Mutating a nanobody against a putative pre-16S rRNA nuclease

The target is a putative pre-16S rRNA nuclease from the Microgenomates group.

Target sequence: MKYLGIDFGLRRVGLATSDGELASPLKIIEGKNLKELIKKVLEESMGFDRIVVGMPEGKTGKMVNGFINNLKKHGLEVVEADETLSSREAQSIAVISGVSRKKRKFNDDKAAAIILQNYLDTL

Starting nanobody, numbered sequentially along the chain: EVKLVESGGGLVQPGGSLRLSCAASGSTIEDIEMGWYRQTPGKQRDLVADIDVEGDTKYGDSVKGRFTISRDNTKNTVYLQMNSLKPEDTAVYYCYGFDFDGDEYWGQGTQVTVSS

Plausible as they may seem, all structures and binding effects here are computed, not measured.

1. Would the D101E variant, altered in CDR3, be predicted to bind better or worse than the starting design? Result: Better. Binder D101 makes a backbone hydrogen bond with target K73. E101 keeps it, adds a hydrogen bond to target N69, and rests against G66 and N69. The extra methylene probably brings this target helix within reach. D101E is carried forward in the working design.

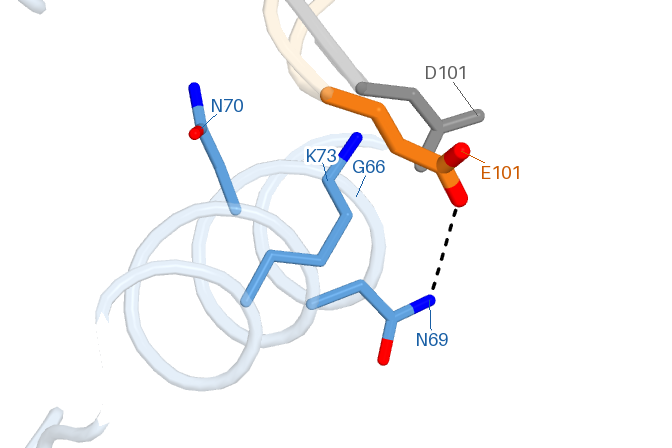
D101E beside target G66, N69, N70 and K73, with the old side chain gray, the new one orange and target residues blue. In every panel, a dashed line is a polar contact in that particular model; the text counts only contacts that most of the models share.

2. Does F98R, in CDR3, improve predicted binding? Result: No, it makes it far worse. Binder F98 lies against target L34 and K35, whereas the arginine variant cannot be placed reliably on the target. Losing the aromatic ring is the likely cost, and a positive charge near K35 may add to it.

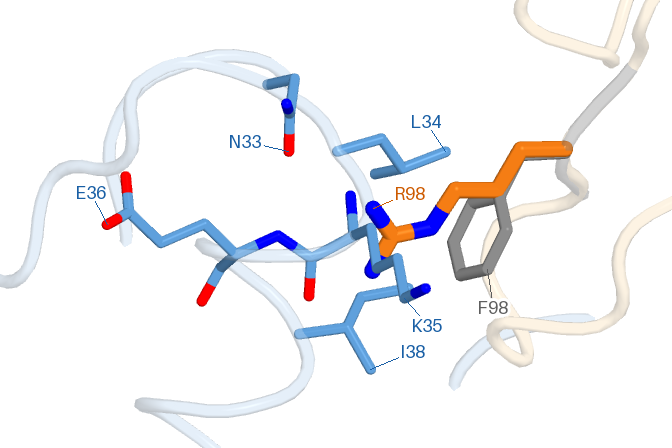
F98R laid onto the earlier design's pose, near target L34, K35 and I38.

3. Is D31V, in CDR1, expected to disrupt association with the target? Result: Yes, severely. In the working design, D31 only grazes target K62 and M63. V31 holds no lasting contact, although binder F98 gains one with target I38. D31 forms a salt bridge with K62 in the starting design, so its charge may matter more than the light touch suggests.

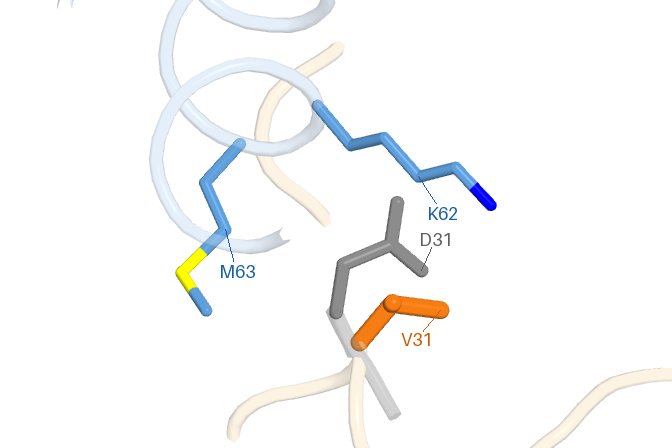
D31V with target K62 and M63.

4. Is Y96P, at the base of CDR3, a gain, a loss or neutral for modelled binding? Result: A large loss. Binder Y96 brushes target K35, and proline has no stable contact. Binder D52 gains packing with target L10, but F98 loses its contact with target K35, and E101 its backbone hydrogen bond with target K73. Proline may distort the strand that supports the loop.

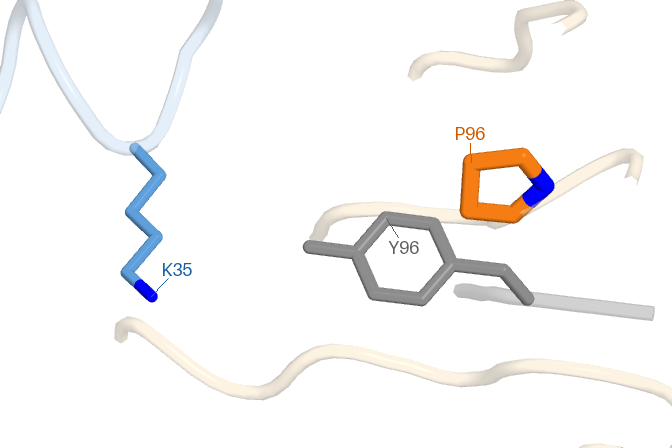
Y96P with target K35.

5. For predicted binding, is E54R in CDR2 an upgrade or a downgrade? Result: A steep downgrade. Binder E54 sits against target L10, and with arginine no dependable binding arrangement emerges. Reversing the charge near target R11 plausibly turns attraction into repulsion.

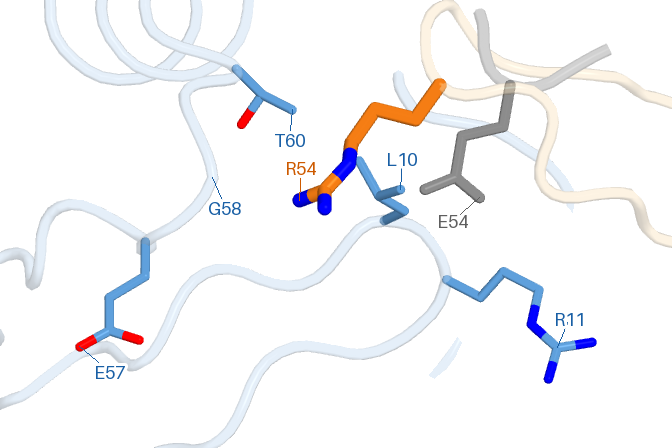
E54R with target L10, R11, E57, G58 and T60.

6. If the binder carried E104Y in CDR3, would its computed binding get stronger? Result: No, it would weaken greatly. Binder E104 forms a salt bridge with target K35, while the variant's position on the target is uncertain. Neutral tyrosine cannot replace that charge pair, which probably helps anchor the loop.

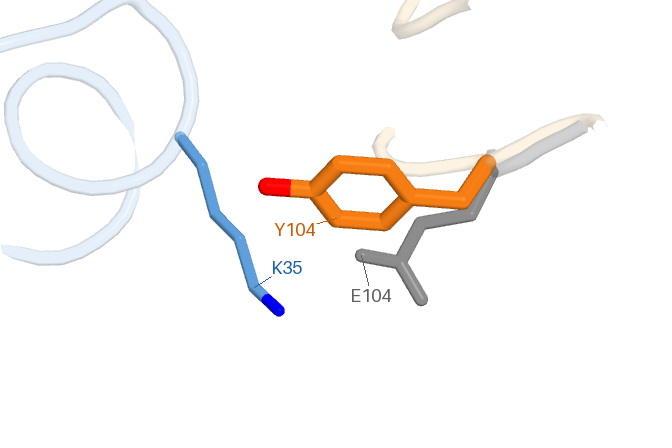
E104Y superimposed on the earlier design's pose, beside target K35.

7. Would the F98L variant be expected to bind better or worse than the working design? Result: Far worse. The binder's phenylalanine covers target L34 and K35, and leucine yields no convincing complex. Hydrophobicity alone seems insufficient here, and the ring's size and flat face may be what fits the helix.

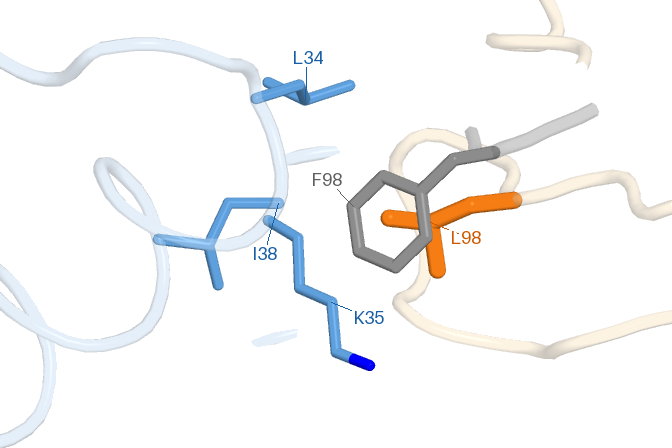
F98L with target L34, K35 and I38.

8. Does E33W, in CDR1, improve modelled binding? Result: No, it makes it much worse. Binder E33 nestles against target L34 and hydrogen-bonds to its backbone. The tryptophan variant has no well-defined placement. A carboxylate can accept a bond from a backbone NH, while the indole cannot and may also be too bulky.

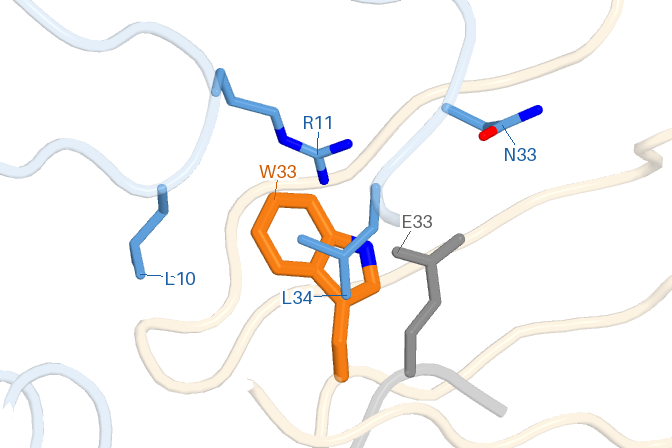
E33W with target L10, R11, N33 and L34.

9. Is T28W, in CDR1, predicted to disrupt association? Result: Yes, association is predicted to suffer. Neither threonine nor tryptophan at this binder position keeps a contact with the target, so the contacts do not explain the decline.

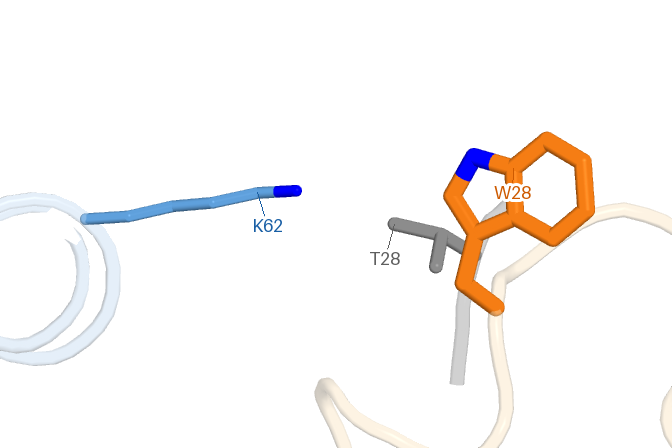
T28W with target K62.

10. Which label fits the predicted binding of E101Q: gain, loss or neutral? Result: Neutral. Binder Q101 retains the contact with target G66 and the backbone hydrogen bond with K73. It gives up target N69 but gains a backbone hydrogen bond with N70. Length appears to count for more than charge. The working design keeps E101.

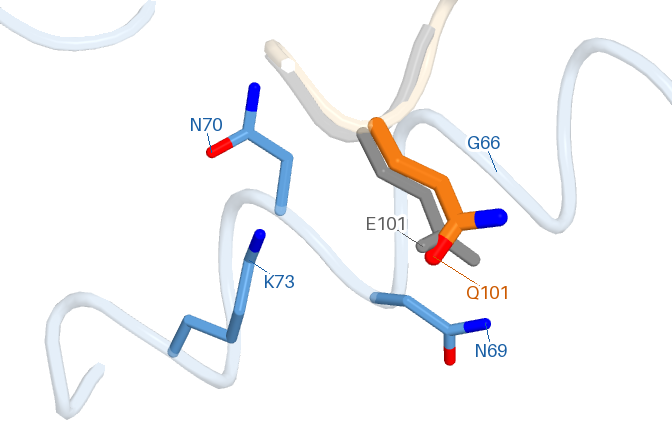
E101Q with target G66, N69, N70 and K73.

11. For computed binding, is T28V an upgrade or a downgrade? Result: A downgrade. Valine has nearly threonine's shape and likewise makes no persistent target contact. The missing hydroxyl might affect the binder's own loop, but the interface offers no explanation.

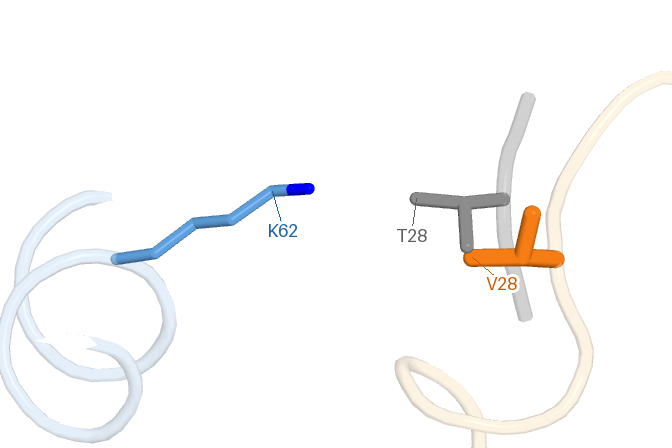
T28V with target K62.

12. If the binder carried F98Q, would its predicted binding get stronger? Result: No, it would weaken sharply. With a polar amide replacing the ring that meets target L34 and K35, the binder has no trustworthy docked position. Charged, aliphatic and polar replacements have now all fared badly, which points to a need for the ring.

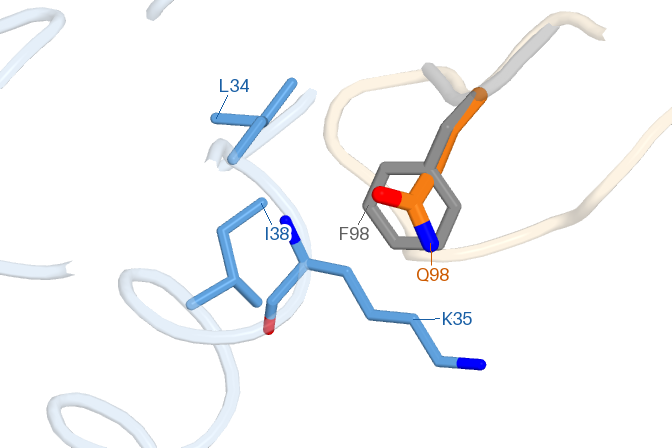
F98Q overlaid on the earlier design's pose, near target L34, K35 and I38.

13. Would the T28I variant be predicted to bind better or worse than the working design? Result: Worse. Again, neither binder residue engages the target steadily. Tryptophan, valine and isoleucine are all more hydrophobic than threonine, so a small polar residue may suit this spot for reasons the contacts do not show.

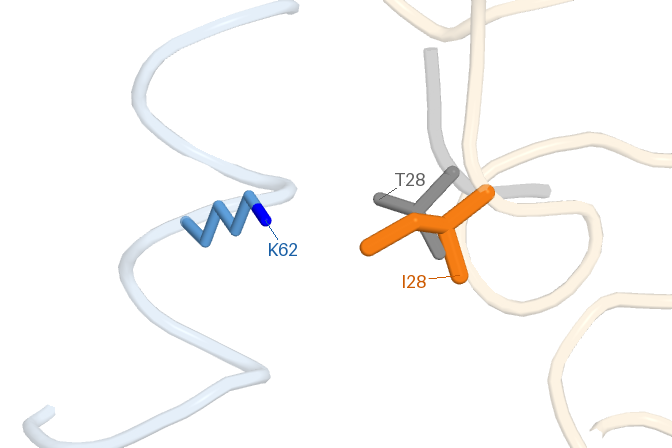
T28I with target K62.

14. Does D99W, in CDR3, improve computed binding? Result: No, it makes it far worse. Binder D99 only skims target L34, yet tryptophan leaves the binding geometry unresolved. A bulky ring between binder F98 and F100 may upset how those neighbors meet the target.

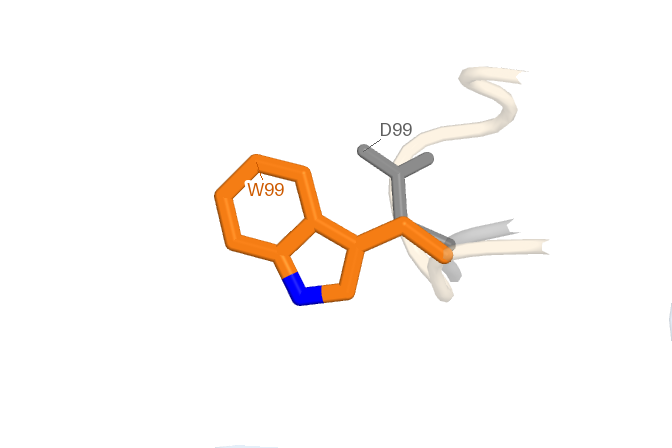
Close-up of the binder's D99W mutation.

15. Is K58R, in CDR2, expected to disrupt association? Result: No, association is predicted to improve. Binder K58 hydrogen-bonds to the backbone of target K32, while R58 touches K32 and N33 only lightly. Arginine's broad, flat tip may suit this target loop, though these contacts do not account for the gain. K58R joins D101E in the working design.

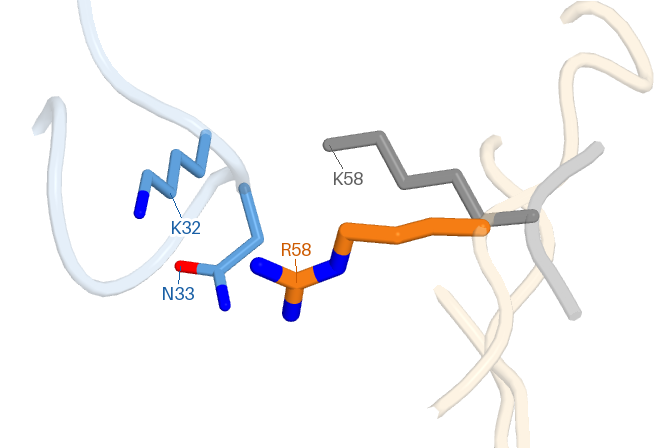
K58R with target K32 and N33.

16. Does D56P, in CDR2, count as a gain, a loss or neutral for predicted binding? Result: A large loss. Both binder residues make only glancing contact with target R11, so the contacts say little. Proline may strain the loop, and it also removes a negative charge near that arginine.

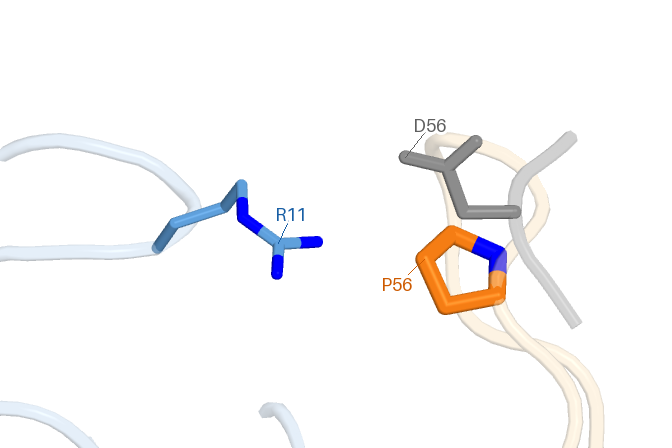
D56P with target R11.

17. For modelled binding, is F100Y in CDR3 an upgrade or a downgrade? Result: Neither; a sideways move. Both rings nestle among target F8, L10, L34, M63 and G66, so this largely hydrophobic patch seems to tolerate the hydroxyl. Other shifts may cancel: binder E54 gains a salt bridge with target R11, binder R58 nears the like charge of target K32, and binder E104 loses packing against target K35. The working design keeps F100.

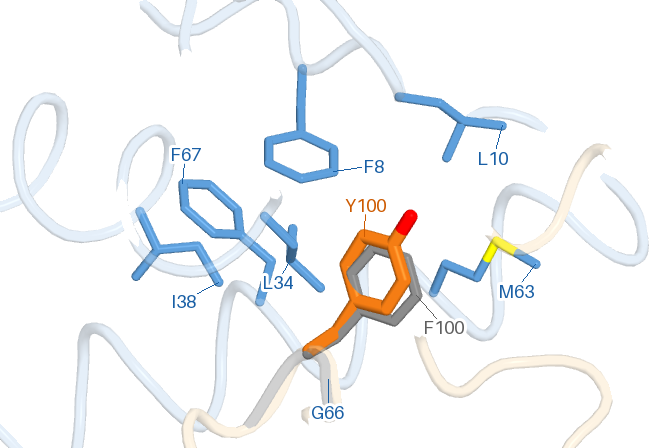
F100Y among target F8, L10, L34, I38, M63, G66 and F67.

18. If the binder carried D99S, would its predicted binding get stronger? Result: Yes, it would. Serine, like aspartate, hardly reaches target L34, and binder E101 loses its packing and hydrogen bond with target N69, so the contacts leave the gain unexplained. Given the result with tryptophan, a small uncharged residue may help the flanking phenylalanines settle. D99S is carried forward.

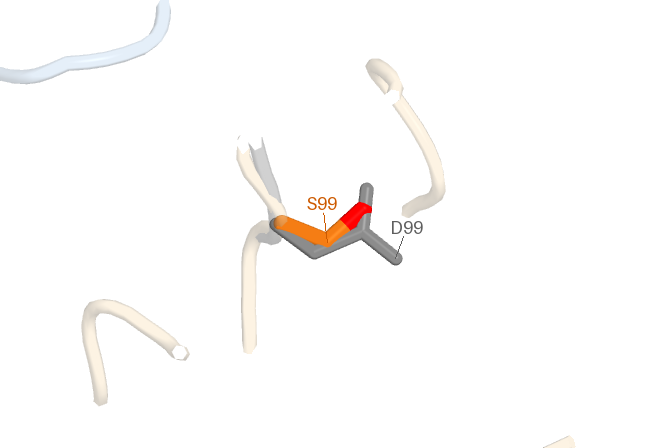
Close-up of the binder's D99S mutation.

The best design overall combines K58R, D99S and D101E. It is predicted to bind far better than the starting nanobody, and its interface is modelled with confidence.

Final sequence: EVKLVESGGGLVQPGGSLRLSCAASGSTIEDIEMGWYRQTPGKQRDLVADIDVEGDTRYGDSVKGRFTISRDNTKNTVYLQMNSLKPEDTAVYYCYGFSFEGDEYWGQGTQVTVSS

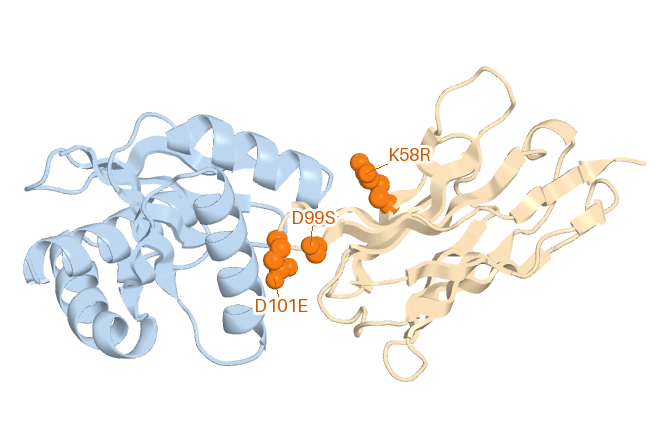
The whole final complex, with the target pale blue, the binder pale orange and the side chains changed by K58R, D99S and D101E as orange spheres.

What, then, does this target want from a binder? The predictions favor an aromatic center in CDR3: phenylalanine at binder position 98 against target L34 and K35, and phenylalanine or tyrosine at 100 against target F8, L10, L34, M63 and G66. Binder V53 adds hydrophobic contact with L10 and M63.

Around that center, they favor acidic side chains facing the target's positive charges. In the final model, binder D31, D52, D103 and E104 pair with target K62, R11, K73 and K35, respectively. Binder E33 bonds to the backbone of target L34, and binder E54 rests on target L10. The predictions also prefer glutamate or glutamine at binder position 101, arginine at 58 and serine at 99.

They argue against replacing binder F98, or trading the acids at 31, 33, 54 and 104 for hydrophobic, aromatic or positive residues like those tried. They also disfavor proline at 56 or 96, bulk at 99 and hydrophobic replacements for T28, even though these positions have little or no contact with the target.